Student: The target is a DUF192 domain-containing protein from Candidatus Pacearchaeota.

Target sequence: MVVINHKGKKINIPAKKVSFFSTGLIFRTKNTKNLWFRNLPKGNFSLTSLFVFFPFLVLWLDEKNNVIDTRIAGPFKLSIKTKRIFSSIIEIPLNKRNIKIINFFVGKGNI

Starting nanobody, numbered sequentially along the chain: DVQLQASGGGSVQAGGSLRLSCVASQNLFNFHIMGWYRQVPGSQRERVALIVDDITTYAGSVEGRFTISRDNAKNSIYLQMNNLKPEDSAVYYCRAWSNGPYWGQGTQVTVSS

Modelled complex:
Amino acid sequence: MVVINHKGKKINIPAKKVSFFSTGLIFRTKNTKNLWFRNLPKGNFSLTSLFVFFPFLVLWLDEKNNVIDTRIAGPFKLSIKTKRIFSSIIEIPLNKRNIKIINFFVGKGNI
Amino acid sequence: DVQLQASGGGSVQAGGSLRLSCVASQNLFNFHIMGWYRQVPGSQRERVALIVDDITTYAGSVEGRFTISRDNAKNSIYLQMNNLKPEDSAVYYCRAWSNGPYWGQGTQVTVSS
């Protein structure tokens, strides 16, 4: 579980903690766990979805777990990036288990 | 840039049906979330129905009466609205996400008692 802040609301997201060196969602199915990339070098380096076979929601977080940018990422994208400086990332597959999280970000939110 | 054009609104008596259509200017295979929203004057737009990849979800007030569907060959999504009630009266908008969100122009639905 990770508690994040978005637009003044706190949200609990079930996620597996992974390191900077994790392969992430590569070669997994869309039913895999949500991933929380913690303790990243501070910056705005890009992600890739090469060899990811399903769409997912990307949340970029600052050091206080505020959501600072969001993206729906498709499979096989060479580069997925934000212009913002971030400290961690959550990757959330678009699947049935995650429907309430997805509805929160796309319902009345700014995504 | 993506353009979404919603149509199919109109006036109907309570208990009636309408089918809304939304046509995209590009292929839908890049849109991983698509949906319908509605707005009454003085309120924020609210979610009515979404397709998330192949999973449909609905607002509680319309579940069982409305059905969202998608036809990738026609670059279109639809909202079949059955058993309409006066509280369903609103401007309906389609929405789609690829690398960011896009809104369609609204179509008015008016349900008289």

Tutor: All structures and effects on binding here are computed, not measured, and reflect how a structure prediction model judges the interface.

Student: What happens when the binder's Thr57, in CDR2, goes to Tyr?

Tutor: It underperforms in silico, so the start remains the parent sequence. Threonine rests against the target's Ile99, and tyrosine also reaches its Asn103. Although the binder's His32 loses target Gly74, other contacts form, leaving no clear cause for the drop.

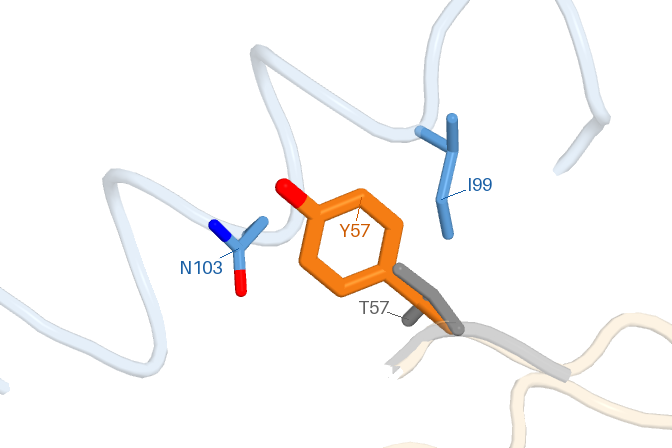
Thr57 to Tyr beside target Ile99 and Asn103, with the old side chain gray, the new orange and the target blue. Only one of the repeated predictions is pictured each time, with dashes for its possible hydrogen bonds; only those that persist from model to model count as bonds in the text.

Student: And Asn99 to Asp, in CDR3?

Tutor: Predicted affinity is higher, and this becomes the parent sequence. Asparagine only grazes the target's Arg71, whereas aspartate forms a salt bridge with its Lys77. Adding negative charge near basic residues probably helps, and the binder's framework Arg47 also gains contacts with target Asn103 and Gly107.

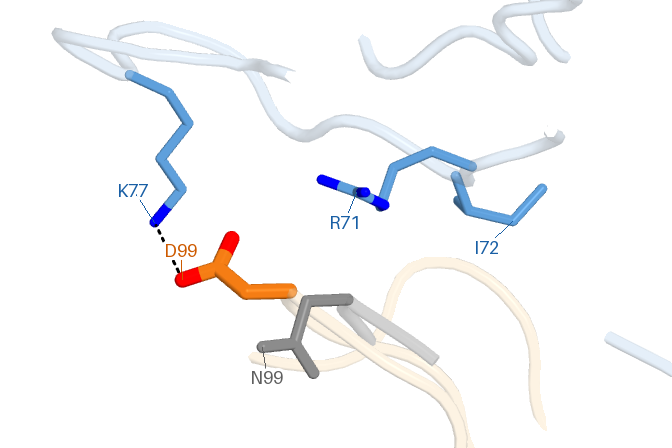
Asn99 to Asp, with target Arg71, Ile72 and Lys77.

Student: Next door, what about Ser98 to Arg?

Tutor: That swap underperforms in silico and is dropped. Both side chains merely brush the target's Ile72, so the added charge finds no partner. The binder's Arg47 also loses its recent contacts, which may contribute.

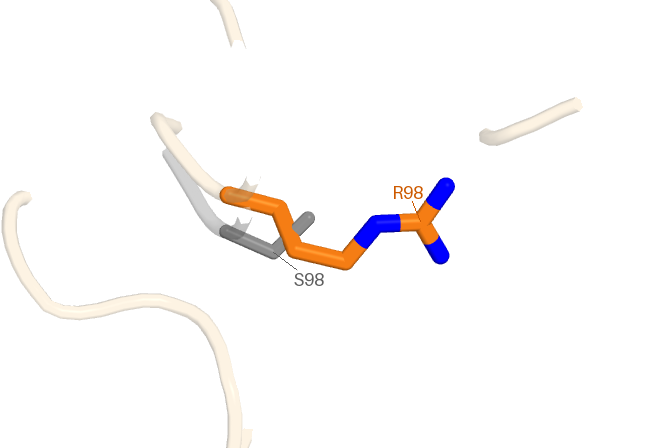
Ser98 to Arg, with no target residue near enough to draw.

Student: How does Val52 to Ile fare in CDR2?

Tutor: It outperforms in silico and is carried forward. Valine lies against the target's Leu94, Ile99 and Ile102, while isoleucine keeps Leu94 and Ile102. The slightly larger side chain may fill this hydrophobic patch more snugly, and the binder's Arg47 gains a hydrogen bond to target Asn103.

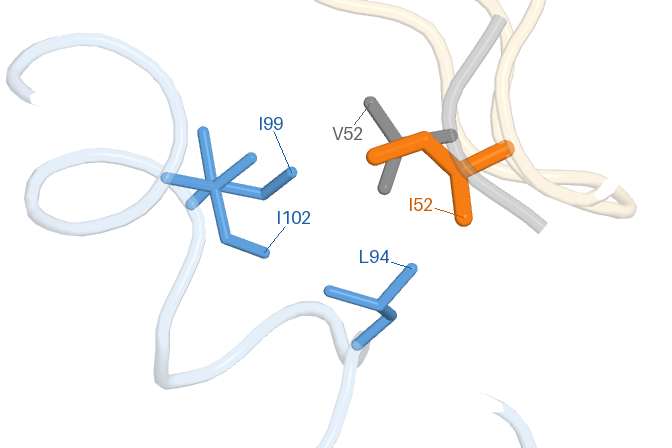
Val52 to Ile, with target Leu94, Ile99 and Ile102.

Student: Suppose the next step repeats Thr57 to Tyr on this background?

Tutor: Predicted affinity is about the same, so threonine stays. Here it touches the target's Ile99 and hydrogen-bonds to Asn103. Tyrosine spreads over Ile99, Lys100 and Asn103 but gives up that bond, plausibly an even trade.

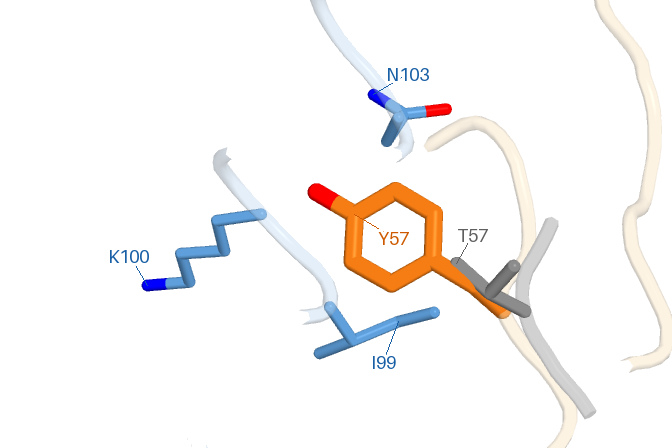
Thr57 to Tyr, with target Ile99, Lys100 and Asn103.

Student: What does Ile55 to Lys do in the same loop?

Tutor: Predicted affinity is far lower, and the parent sequence stands. Isoleucine nestles against the target's Asn95, Lys96 and Ile99, but lysine retains only Ile99. Lost packing and a positive charge near Lys96 are both likely costs.

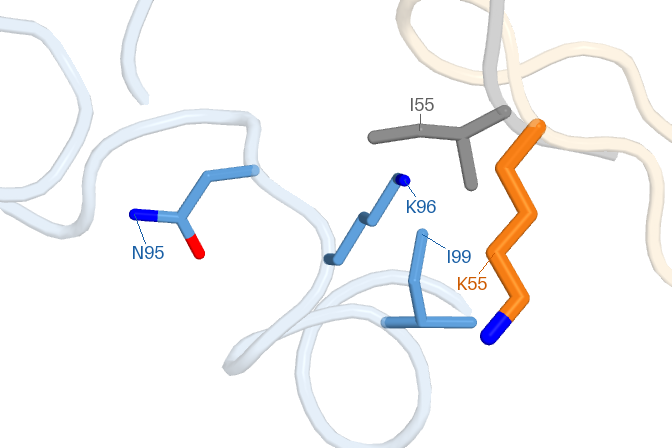
Ile55 to Lys, with target Asn95, Lys96 and Ile99.

Student: In CDR3, what about Arg95 to Tyr?

Tutor: It underperforms in silico by a wide margin and is discarded. Arginine hydrogen-bonds to the backbone of Gly109 and Ile111 at the target's C-terminal end. Tyrosine scarcely reaches Ile111, suggesting that a rigid ring cannot replace arginine's long reach and hydrogen-bond donors.

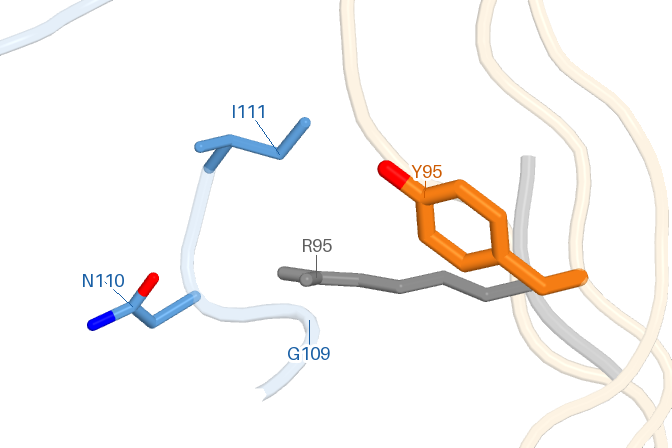
Arg95 to Tyr, with target Gly109, Asn110 and Ile111.

Student: And Asp53 to Glu, in CDR2?

Tutor: Predicted affinity is essentially unchanged, and aspartate is retained. Its salt bridge with the target's Lys30 gives way to glutamate leaning on Pro55. Either the new contact compensates or that bridge contributes little.

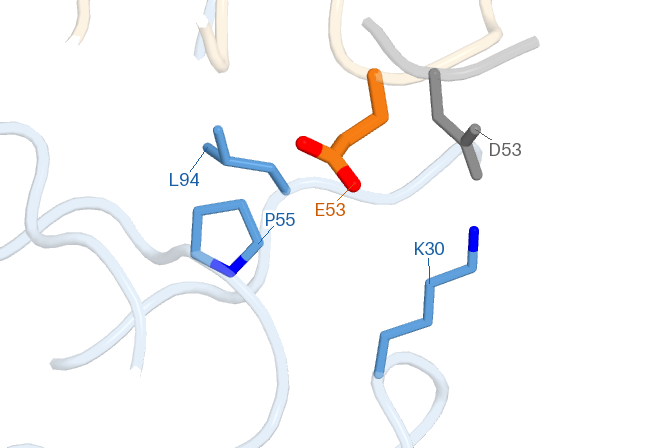
Asp53 to Glu, with target Lys30, Pro55 and Leu94.

Student: Where does Ile33 to Phe, in CDR1, lead?

Tutor: To lower predicted affinity, so isoleucine stays. Both residues contact the target's Ile72 and Leu94, but with the ring present, the binder's Ile52 loses target Leu94 and Ile102. The extra bulk seems to crowd a neighbor off the hydrophobic patch.

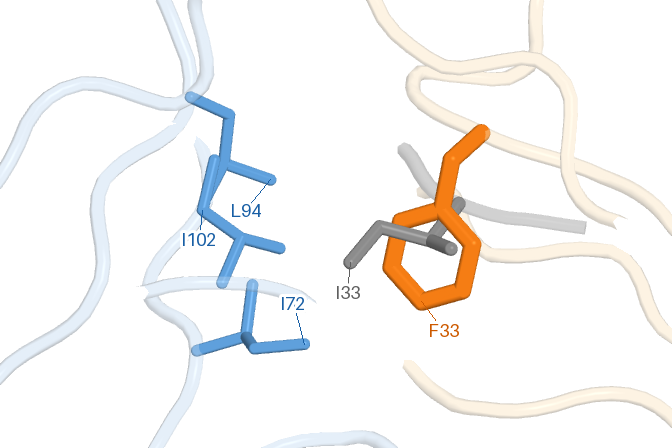
Ile33 to Phe, with target Ile72, Leu94 and Ile102.

Student: What if Ile52 goes to Thr?

Tutor: Predicted affinity is much lower, and the swap is dropped. Isoleucine's packing on the target's Leu94 and Ile102 disappears, and threonine makes no steady contact. Since the similarly sized valine does reach this patch, the polar hydroxyl is the likely problem.

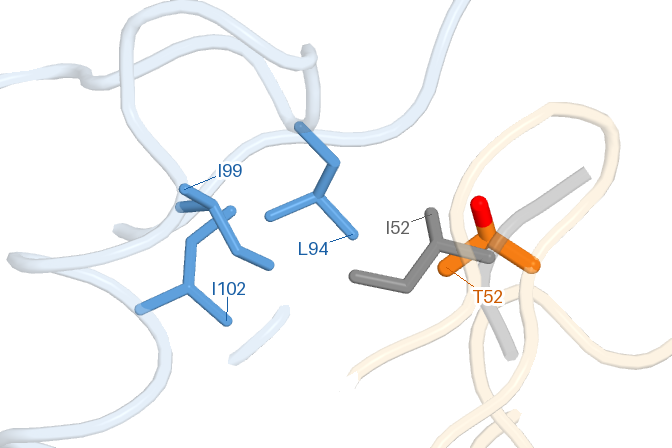
Ile52 to Thr, with target Leu94, Ile99 and Ile102.

Student: And Leu50 to Ile, also in CDR2?

Tutor: It underperforms heavily in silico, so leucine remains. Leucine lightly touches the target's Asn103 and Val106, isoleucine only Asn103, and the binder's Arg47 loses its hydrogen bond to Asn103. These small changes do not explain so large a drop.

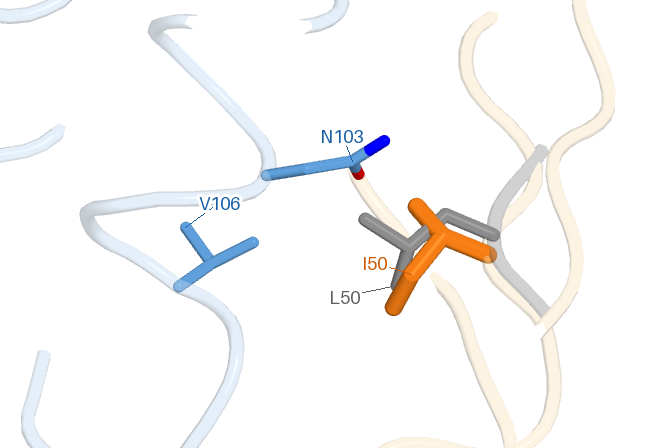
Leu50 to Ile, with target Asn103 and Val106.

Student: How does Arg95 to Phe compare with the parent sequence?

Tutor: Its predicted affinity is far lower, and it is set aside. The ring settles against the target's Val106 and Gly109 but cannot donate arginine's hydrogen bonds to the Gly109 and Ile111 backbone. Nonpolar contact appears to be a poor substitute.

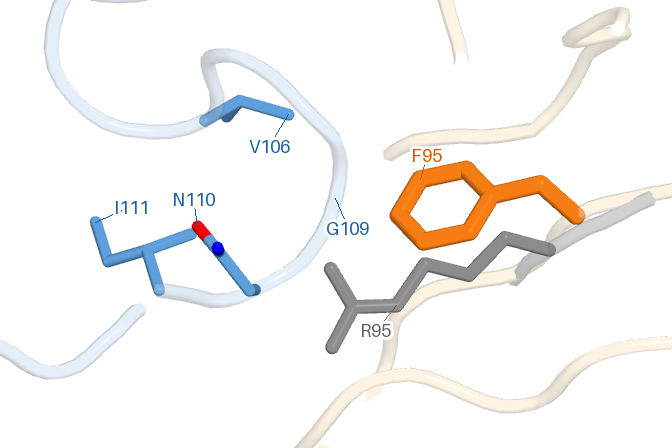
Arg95 to Phe, with target Val106, Gly109, Asn110 and Ile111.

Student: Then Arg95 to Gln?

Tutor: This also underperforms by a large margin in silico, leaving arginine in place. Glutamine can donate hydrogen bonds, yet it only skims the target's Val106 and Gly109. Shorter and uncharged, it apparently cannot hold the target's tail.

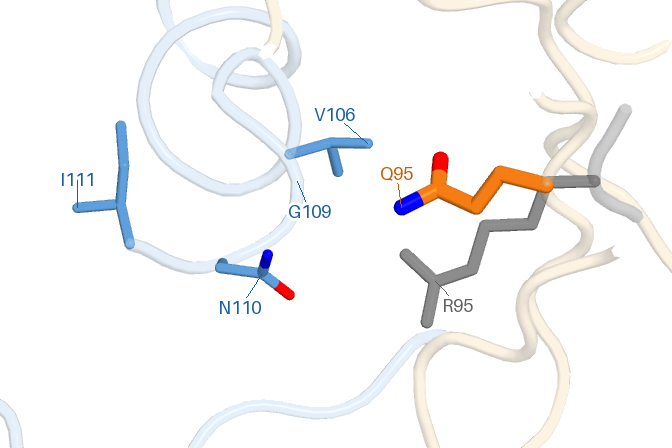
Arg95 to Gln, with target Val106, Gly109, Asn110 and Ile111.

Student: Over in CDR1, what about His32 to Val?

Tutor: Predicted affinity is lower, so histidine is kept. Its flat ring spans the target's Pro55, Ile72 and Gly74, while valine reaches only Pro55. The binder's Ile33 also loses target Leu94, hinting that the ring helps seat the loop.

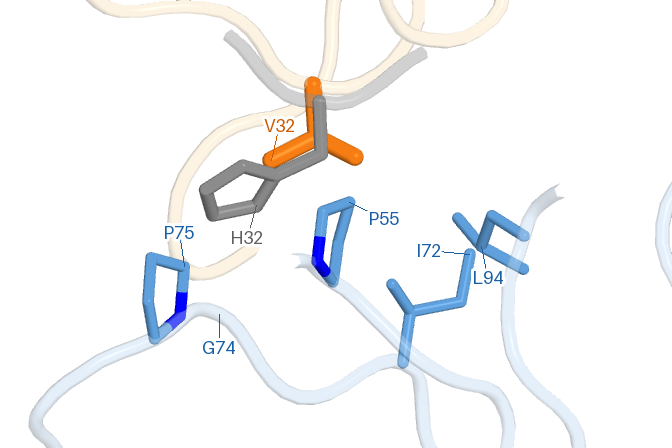
His32 to Val, with target Pro55, Ile72, Gly74 and Pro75.

Student: What comes of Asp99 to Tyr?

Tutor: It underperforms in silico, and aspartate stays. In this parent sequence, aspartate sits only loosely by the target's Lys77. Tyrosine lies against target Arg71 and hydrogen-bonds to the backbone of Ile72 and Lys81, but the binder's Arg47 loses its bonds to target Asn103 and Gly107. Those losses, with the missing charge, may outweigh the gains.

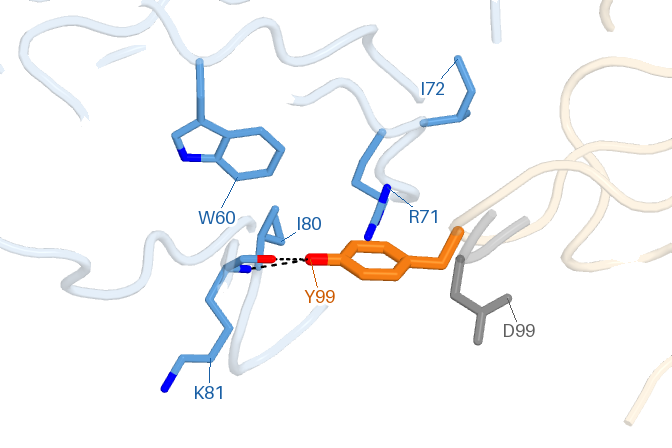
Asp99 to Tyr, with target Arg71, Ile72 and Lys81, and the old binder laid onto the new pose.

Student: And Arg95 to Asn?

Tutor: Predicted affinity is lower, so the parent sequence holds. Asparagine hardly touches the target's Gly109 and, like the other replacements, loses arginine's bonds to the target backbone. The contacts leave unclear why it costs less than they do.

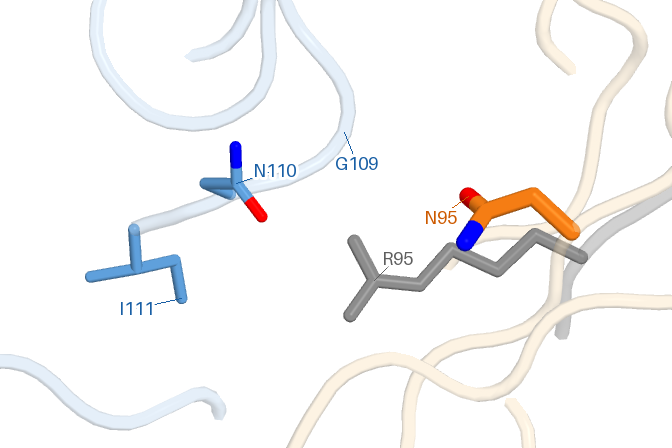
Arg95 to Asn, with target Gly109, Asn110 and Ile111.

Student: What about Trp97 to Ile, in CDR3?

Tutor: It outperforms in silico and becomes the parent sequence. Tryptophan contacts the target's Ile72, Val106 and Ile111 and hydrogen-bonds to the Ile111 backbone, whereas isoleucine keeps only Ile72. A smaller side chain might relieve crowding, but the contacts themselves do not account for the gain.

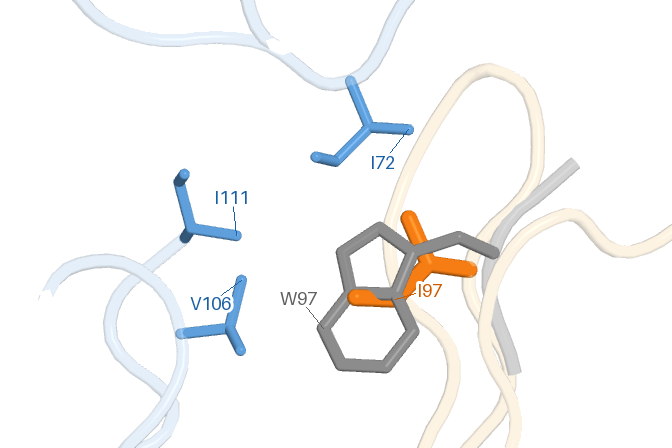
Trp97 to Ile, with target Ile72, Val106 and Ile111.

Student: Which design comes out best overall?

Tutor: The one combining Asn99 to Asp, Val52 to Ile and Trp97 to Ile. Its predicted affinity is far higher than the start's, and its interface is modelled with confidence.

Final sequence: DVQLQASGGGSVQAGGSLRLSCVASQNLFNFHIMGWYRQVPGSQRERVALIIDDITTYAGSVEGRFTISRDNAKNSIYLQMNNLKPEDSAVYYCRAISDGPYWGQGTQVTVSS

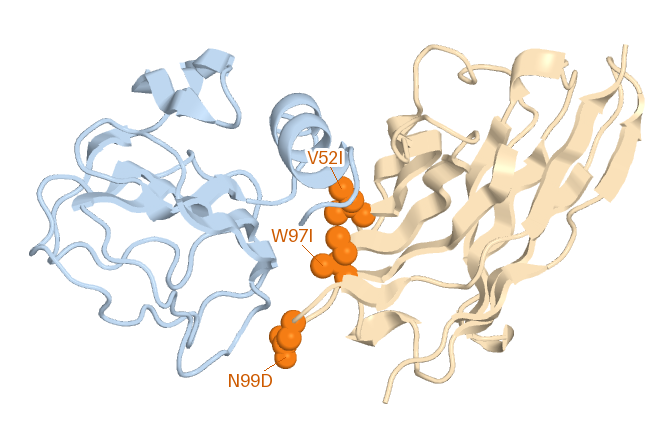
The final complex, with the target pale blue, the binder pale orange and side chains differing from the start as orange spheres.

Student: So what does this target want from a binder?

Tutor: The predictions favor aliphatic side chains on its hydrophobic surface: binder Ile33 and Ile97 against target Ile72, and binder Ile52 against target Leu94 and Ile102. Beside these, the binder's His32 ring covers target Pro55 and Gly74, and its Ile55 lies along target Asn95 and Lys96.

Among polar contacts, they favor binder Arg95 bonding to the backbone of the target's tail, and binder Asp99 near target Lys77. The binder's framework Tyr37 and Arg47 add bonds to the target backbone at Val106 and Gly107, though neither is tested by a swap. Binder position 53 tolerates either acid, and tyrosine at 57 brings no benefit.

In the binder, the predictions argue against replacing Arg95, putting a polar residue at 52 or a positive charge at 55 or 98, enlarging Ile33, shrinking His32 and exchanging Leu50 for isoleucine. They favor a good fit over sheer bulk, since more contact does not reliably raise predicted affinity.